# Nanobody variants against a Bombilactobacillus mellis mucin-binding protein

An aspartate sits on a loop of the target, a mucin-binding protein from Bombilactobacillus mellis, beside strands carrying leucine, isoleucine and arginine side chains. This is the site facing a 119-residue nanobody. Every structure and outcome described here is computed, and none is measured.

Target sequence: MKTSETKSLIRTVNIHRPSGTIQTYRQPVVLVRTVYVNAVNGAKSYGSWSVGSWDAVPVPVITGYTASQAQVAAQQVTAQDSDQLLDIYYTKA

Starting nanobody: QVQLQESGGGLVQAGGSLRLSCAASGITISDYYVAWYRQTPGKQRERIAIILLSGTTKYVDSVKGRFTISRDDAKNTMYLQMNSLIPEDTAVYYCNLEDVLSEPLQEFWGRGTQVTVSS

In silico complex, binder last:
């Protein structure tokens, strides 16, 4: 018998604009693997996890300010990765 | 029915400590990001501490090294240990659960507990 198992990972990017407005990007990825269940004894074995990605997130250039992080790069996501929370702030240049 | 109930707030002298608790009912906190927010009158509510699903914790700079967020999934309760309190920490503190995977985003809030730090 075959079933599937999922694992969800998310990168959240909060851009704290100088105006006080927070612009949020949520980038979920669902990874999946096959689960094989022995019909006689119920023992489980597992296929490989799928691989996903988080697309790059734009970080606006704001005149007179410096962002705490200039960019949020695209990233391949595997089952060994962890969810991420990025808070990007602006300071006067 | 989901309910979050904060406790442990009150009046404390500067330099003192408090431990806030947030007991959840009608929901299992282990599936959620858990966070503490605070709000002073006339200002926006600010997230000061959060635990991600991975267990990673994050803090705003103003509380780093003084505050520790934790959770006890067996007791369905989250905590905020607040040490070395200063008058600027005076605020209403709210616990928060966020289902980052829901569409639309679903979150739950406590009713808040007052913390007052005297100089």
């Amino acid at each position: 018998m075959k079933t599937s198992e999922t694992k969800s990972l998310i990168r959240t990017v909060n851009i704290h604009r100088p105006s006080g407005t927070i612009q949020t990007y949520r980038q979920p990825v669902v990874l999946v693997r096959t689960v094989y269940v022995n019909a006689v004894n119920g023992a489980k074995s597992y296929g490989s996890w799928s691989v996903g990605s988080w697309d790059a997130v734009p970080v606006p250039v704001i005149t007179g300010y410096t962002a705490s992080q200039a960019q949020v790069a695209a990233q391949q996501v595997t089952a060994q990765d962890s969810d991420q929370l990025l808070d990007i702030y602006y300071t006067k240049a | 029915q989901v309910q979050l109930q904060e406790s442990g707030g009150g009046l404390v002298q500067a330099g003192g400590s408090l431990r806030l608790s947030c007991a959840a009912s009608g929901i299992t906190i282990s599936d959620y990001y858990v966070a503490w927010y605070r709000q002073t009158p006339g200002k926006q509510r600010e997230r000061i501490a959060i635990i991600l699903l991975s267990g990673t914790t994050k803090y705003v700079d103003s509380v780093k090294g003084r505050f520790t967020i934790s959770r006890d999934d067996a007791k369905n309760t989250m905590y905020l240990q607040m040490n070395s309190l200063i008058p600027e920490d005076t605020a209403v503190y709210y616990c928060n659960l966020e289902d980052v995977l829901s569409e639309p985003l679903q979150e739950f809030w406590g009713r808040g507990t007052q913390v007052t730090v005297s100089s």

Numbering runs sequentially along each chain, and residues belong to the nanobody unless marked as the target's. Initially, CDR1 and CDR2 gather around target Asp83 and Leu85, CDR3 lies against target Ser8, Ile10 and Arg26, and framework Arg47 pairs with target Asp87. Each variant is compared with the parent sequence, the best design up to that point.

## Trp53 and Ile105

This variant has tryptophan in place of Leu53, whose backbone hydrogen-bonds to target Asp83, and isoleucine in place of Leu105, which rests on target Arg26. Together they are predicted to reduce affinity. No reliable pose emerges, so neither swap can be singled out.

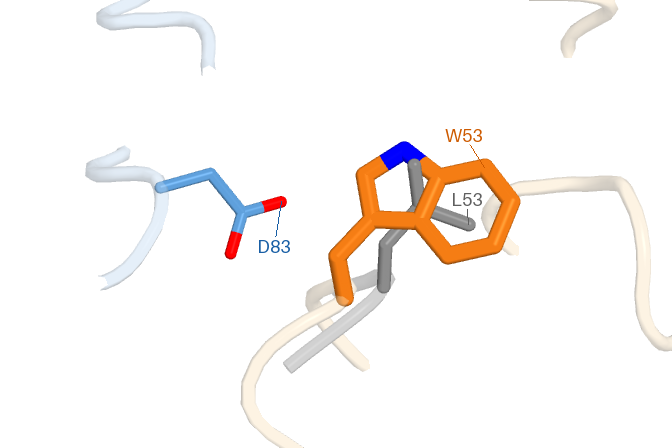
Trp53 near target Asp83, overlaid on the parent's pose, with the old side chain gray, the new one orange and target residues blue. Throughout, dashed lines are the polar contacts of just the one model drawn; the text counts only contacts that most of the models share.

## Glu54, Phe101 and Ala105

Glutamate goes in place of Ser54, phenylalanine in place of Leu101 and alanine in place of Leu105. The serine hydrogen-bonds to target Asp83, Leu101 touches target Ser8 and Ile10, and Leu105 touches target Arg26. This binder is predicted to bind more weakly than the parent sequence. Its placement is uncertain, though repulsion between Glu54 and target Asp83 may contribute.

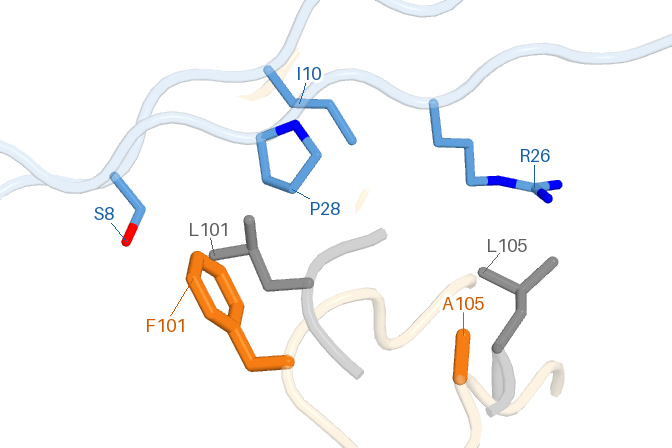
Phe101 and Ala105, overlaid on the parent's pose, with target Ser8, Ile10, Arg26 and Pro28.

## Asn53

Asparagine in place of Leu53 alters a CDR2 residue that meets target Asp83 through its backbone. The modeled complex suggests that this loosens binding. The pose is unresolved, and a backbone contact does not explain why the side chain matters here.

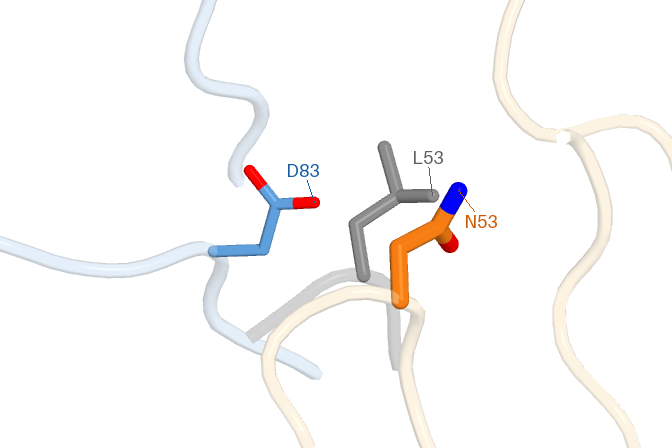
Asn53 beside target Asp83.

## Gly53, Gln98 and Ile105

Glycine in place of Leu53 accompanies glutamine in place of Glu98 and isoleucine in place of Leu105. Leu53 bonds to target Asp83, while Glu98 forms a salt bridge with target Arg26 and Leu105 lies against it. Once these swaps are in, expected affinity is lower. Both ends of the interface change, and without a dependable pose the cause stays open.

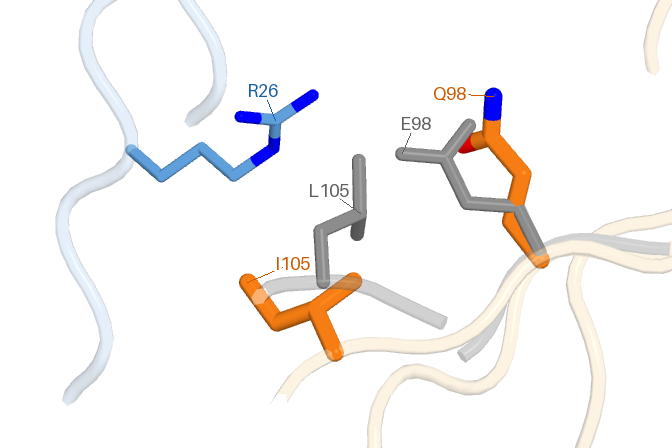
Ile105 and Gln98, overlaid on the parent's pose, with target Arg26.

## Arg33

Arginine in place of Tyr33 replaces a CDR1 ring that both touches and hydrogen-bonds to target Asp83. The swap renders the binder more potent in the prediction, and it enters the parent sequence. Arg33 forms a salt bridge with target Asp83 and hydrogen-bonds to target Thr12 and the target Gln84 backbone, while Leu53 now leans on the aspartate. A long hydrogen-bond donor probably suits this position because it can reach both loop and strand.

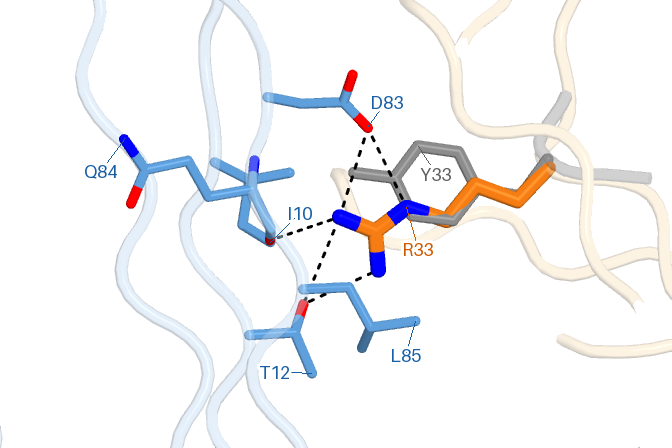
Arg33 among target Ile10, Thr12, Asp83, Gln84 and Leu85.

## Ser33, His53 and Ser105

Serine in place of Arg33 replaces the link to target Thr12, Asp83 and Gln84. With it come histidine in place of Leu53, at target Asp83, and serine in place of Leu105, at target Arg26. The combination is predicted to reduce affinity sharply. No trustworthy pose remains; serine is plausibly too short for arginine's role, but the other swaps may also contribute.

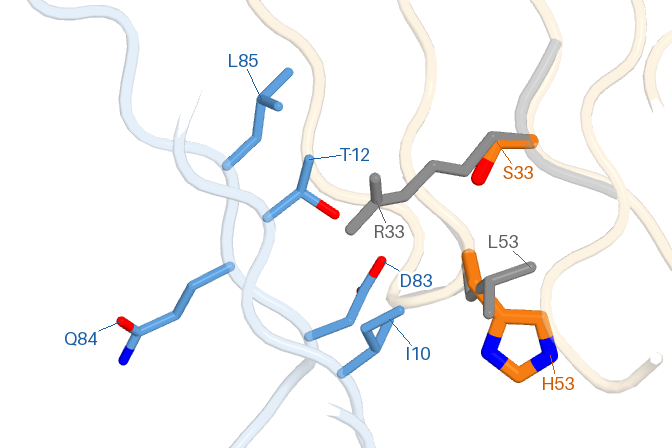
Ser33 and His53, overlaid on the parent's pose, with target Ile10, Thr12, Asp83, Gln84 and Leu85.

## Arg101

Arginine in place of Leu101 puts a charge where CDR3 lies on target Ser8 and Ile10. This binder is expected to bind more weakly than the parent sequence. The model cannot place it reliably. One possibility is that it competes with Arg33 for target Asp83.

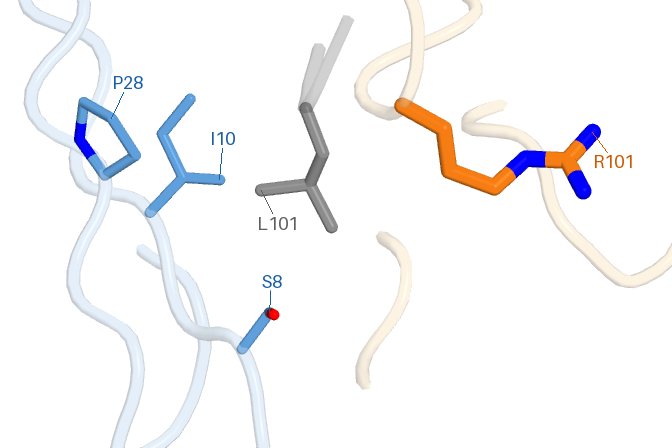
Arg101, overlaid on the parent's pose, with target Ser8, Ile10 and Pro28.

## Ile100

Isoleucine in place of Val100 adds one carbon to a side chain resting on target Ile10. Modeling suggests that this loosens binding. There is no firm pose to inspect, but since both residues are hydrophobic and branched, limited room is a plausible cause.

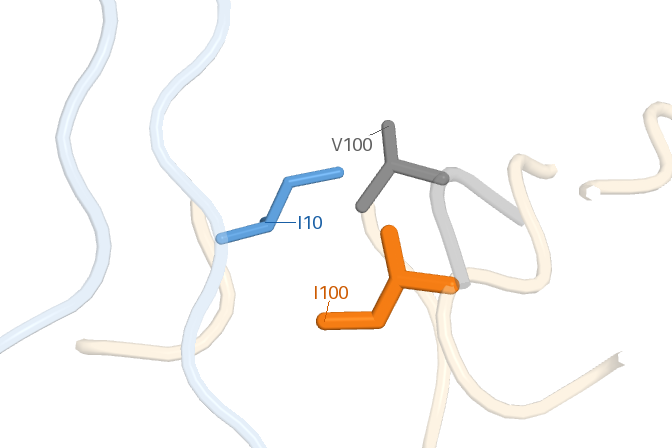
Ile100 beside target Ile10.

## Phe52 and Tyr105

Phenylalanine goes in place of Leu52, which touches target Asp83 and Leu85, and tyrosine in place of Leu105, which touches target Arg26. With both present, predicted affinity is about unchanged, and the parent sequence stays. The nanobody sits differently: Phe52 has no lasting contact, and Tyr105 makes a backbone-to-backbone hydrogen bond with target Arg26. The tie therefore says little about how either ring fits the earlier pose.

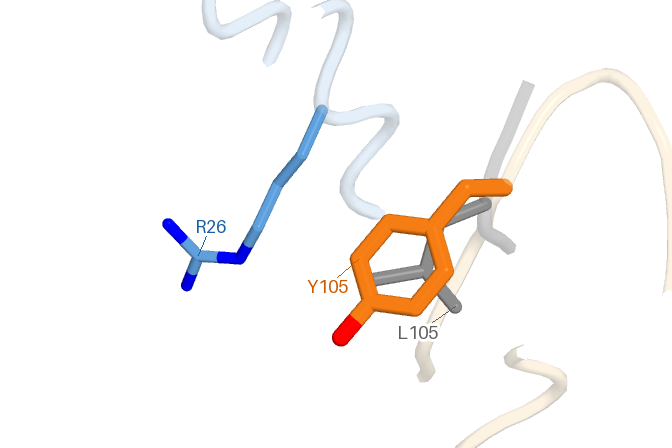
Tyr105 and target Arg26, with the parent overlaid on the new pose.

## Trp33, Gln102 and Asp105

This variant has tryptophan in place of Arg33, glutamine in place of Ser102 and aspartate in place of Leu105. Arg33 bonds to target Thr12, Asp83 and Gln84, Ser102 has no stable partner, and Leu105 touches target Arg26. The swaps render the binder more potent by prediction, and all three are carried forward.

Trp33 spreads over target Ile10, Thr12, Asp83, Gln84 and Leu85 and hydrogen-bonds to the aspartate. Asp105 stays against target Arg26 and adds a salt bridge, Gln102 finds no steady partner, and Leu53 loses its packing on target Asp83. The indole ring may suit this mixed patch by offering a broad nonpolar face and a donor, though its share of the gain is not isolated.

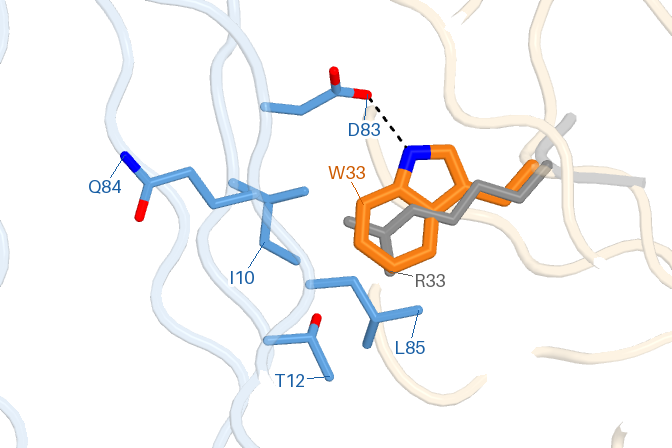
Trp33 among target Ile10, Thr12, Asp83, Gln84 and Leu85.

## Tyr54, Thr100 and Tyr104

Tyrosine goes in place of Ser54, threonine in place of Val100 and tyrosine in place of Pro104. In the parent sequence, Ser54 hydrogen-bonds to target Asp83 through both backbone and side chain, Val100 touches target Ile10, and Pro104 touches target Arg26 and Pro28. The set is a predicted affinity-reducing change.

Tyr54 lies against target Lys7, Ser8 and Asp83 and bonds to the target Ser8 backbone, but the hydrogen bonds to the aspartate disappear. Thr100 still touches target Ile10, while Tyr104 holds no contact. The new contacts apparently fail to repay the lost bonds and proline packing.

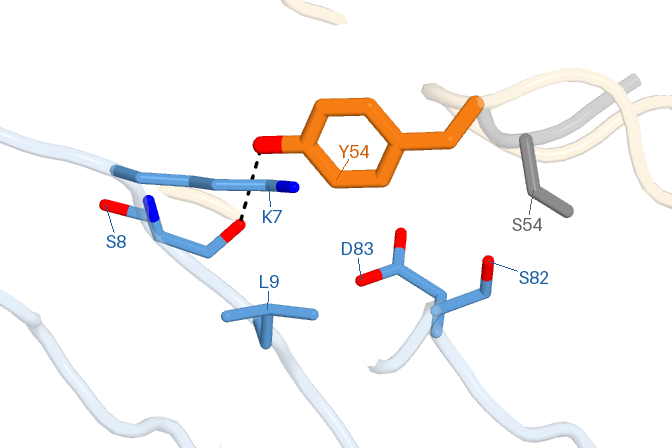
Tyr54 with target Lys7, Ser8, Leu9, Ser82 and Asp83.

## Ile53, Val54 and Thr98

Isoleucine in place of Leu53 and valine in place of Ser54 alter two residues bonded to target Asp83, while threonine in place of Glu98 alters a salt-bridge partner of target Arg26. This binder is predicted to bind far more weakly than the parent sequence. It has no convincing pose. Losing a hydroxyl and a charge together may be costly, as may placing adjacent beta-branched residues in CDR2.

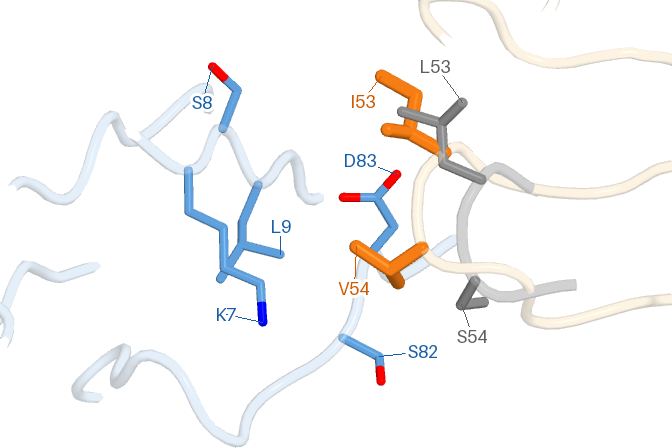
Val54 and Ile53 with target Lys7, Ser8, Leu9, Ser82 and Asp83.

## Asn53 and Arg101

Asparagine goes in place of Leu53, whose backbone bonds to target Asp83, and arginine in place of Leu101, which now touches only target Ser8. The modeled complex suggests that the pair tightens binding, and both join the parent sequence.

Arg101 forms a salt bridge with target Asp83, and Lys58 gains one with target Asp87. Asn53 only grazes target Asp83, Ser54 loses its bonds to it, and Leu52 leaves target Gln84. Each swap fared worse alone in an earlier parent, so context matters. Perhaps neutral Trp33 and a retreating CDR2 leave the aspartate free for Arg101.

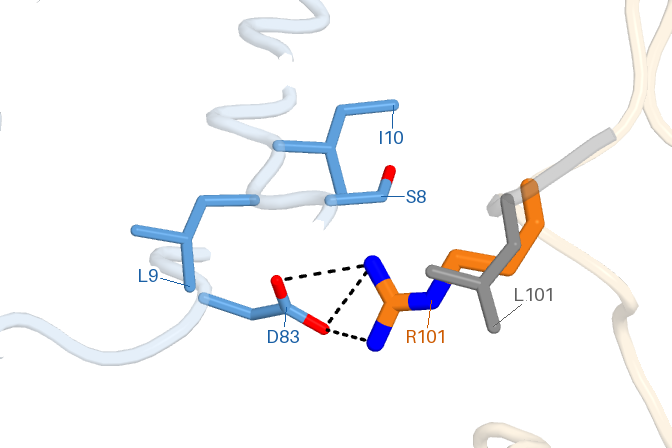
Arg101 with target Ser8, Leu9, Ile10 and Asp83.

## Tyr53 and Asn102

Tyrosine in place of Asn53 enlarges a residue that scarcely meets target Asp83. Asparagine in place of Gln102 shortens one whose backbone now bonds to target Arg26. Once both are in, expected affinity is much lower. No pose is well supported, and the old contacts do not account for so large a drop.

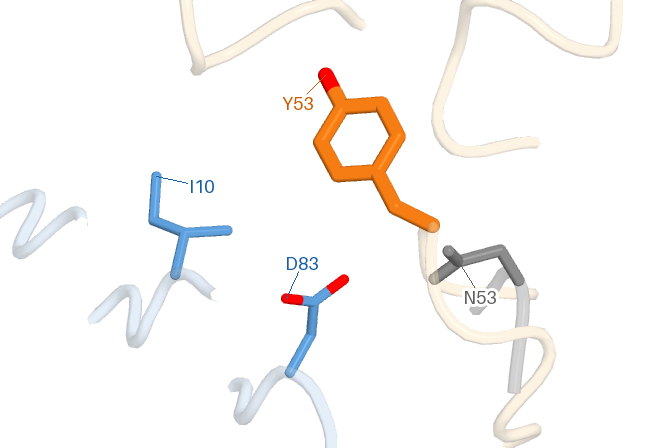
Tyr53 with target Ile10 and Asp83.

## Glu50

Glutamate in place of Ile50 changes a CDR2 side chain lying against target Leu85. It renders the binder far less potent in the prediction. Although the pose is uncertain, the likely cost is an acid pressed against a hydrophobic leucine, close to the negative charge of target Asp87.

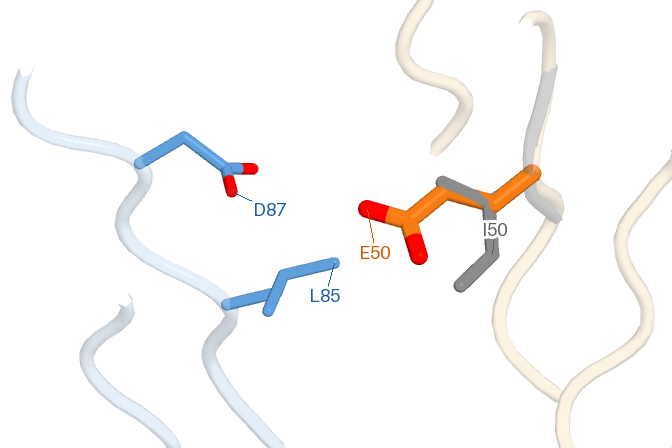
Glu50, overlaid on the parent's pose, with target Leu85 and Asp87.

## Gln52, Gln101 and Thr102

Glutamine goes in place of both Leu52 and Arg101, and threonine in place of Gln102. Leu52 covers target Asp83 and Leu85, Arg101 pairs with the aspartate, and the Gln102 backbone bonds to target Arg26. The combination is predicted to cut affinity steeply. The model finds no secure placement, perhaps because hydrophobic cover and a salt bridge are removed together.

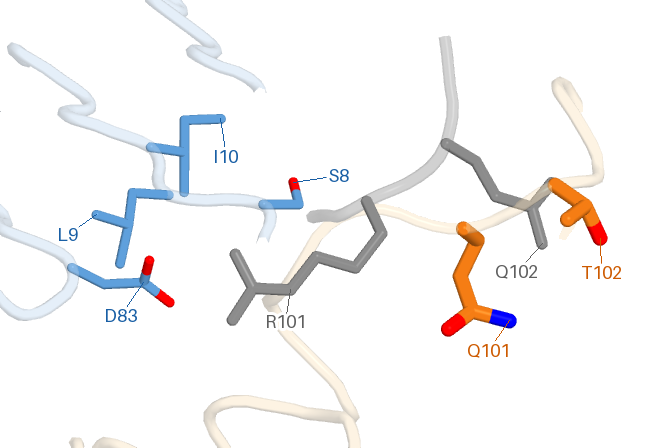
Gln101 and Thr102, overlaid on the parent's pose, with target Ser8, Leu9, Ile10 and Asp83.

## Gln98, Leu105 and Arg106

This variant has glutamine in place of Glu98, leucine in place of Asp105 and arginine in place of Gln106. Of the old residues, only Asp105 steadily engages the target, through packing and a salt bridge at Arg26. This binder is predicted to bind more strongly than the parent sequence, and all three swaps are kept.

Leu105 rests on target Arg26, while Gln98 and Arg106 make no lasting contact. Leu52 regains target Gln84, and Arg101 touches target Ser8. The salt bridge at 105 seems dispensable, but the contacts do not clearly explain the gain.

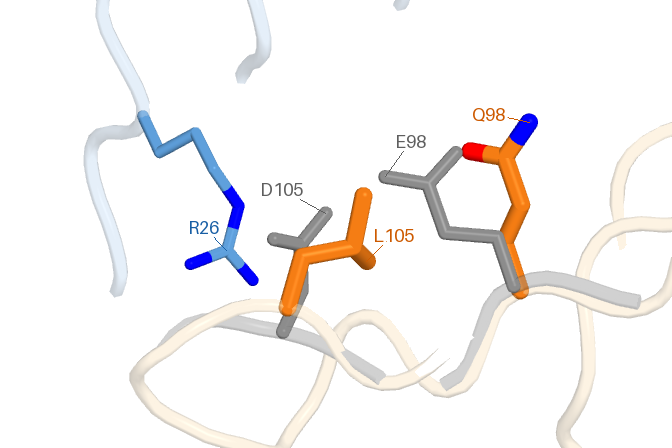
Leu105 and Gln98 with target Arg26.

## What the predictions favor

The last variant is the best overall, with a confidently modeled interface and far better predicted binding than the start. It differs from the start by Trp33, Asn53, Gln98, Arg101, Gln102 and Arg106.

Final nanobody: QVQLQESGGGLVQAGGSLRLSCAASGITISDYWVAWYRQTPGKQRERIAIILNSGTTKYVDSVKGRFTISRDDAKNTMYLQMNSLIPEDTAVYYCNLQDVRQEPLREFWGRGTQVTVSS

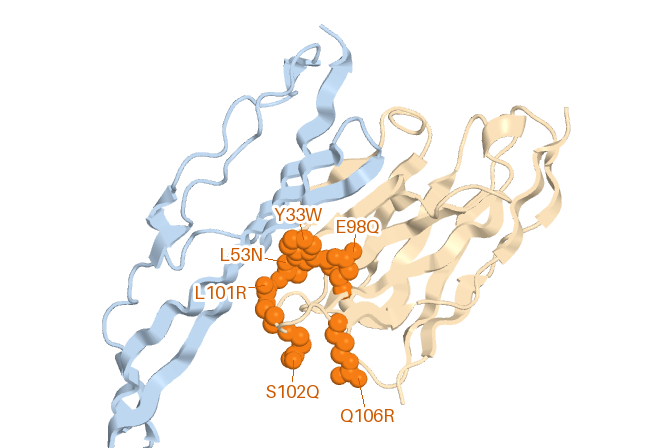
The final complex, with the target pale blue, the nanobody pale orange and side chains that differ from the start as orange spheres.

Around target Asp83, the predictions favor a large hydrogen-bond donor at 33, with tryptophan also covering target Ile10, Thr12 and Leu85. Arginine at 101 supplies the countercharge, but is favored only in designs that also carry Trp33 and Asn53.

Target Leu85 is best served by aliphatic Ile50 and Leu52, with Lys58 lying against it and bonding to its backbone. Lys58 and Arg47 provide positive charges for target Asp87. Target Ile10 takes compact Val100, and target Arg26 is held by Glu103, Leu105 and the backbones of Val100 and Gln102.

The clearest things to avoid are an acid at 50 and extra bulk at 100, each disfavored as a single swap. Aromatic residues at 53, serine at 33 and glutamine at 52 also accompany weaker predicted binding, though only in combinations that leave their own effects uncertain.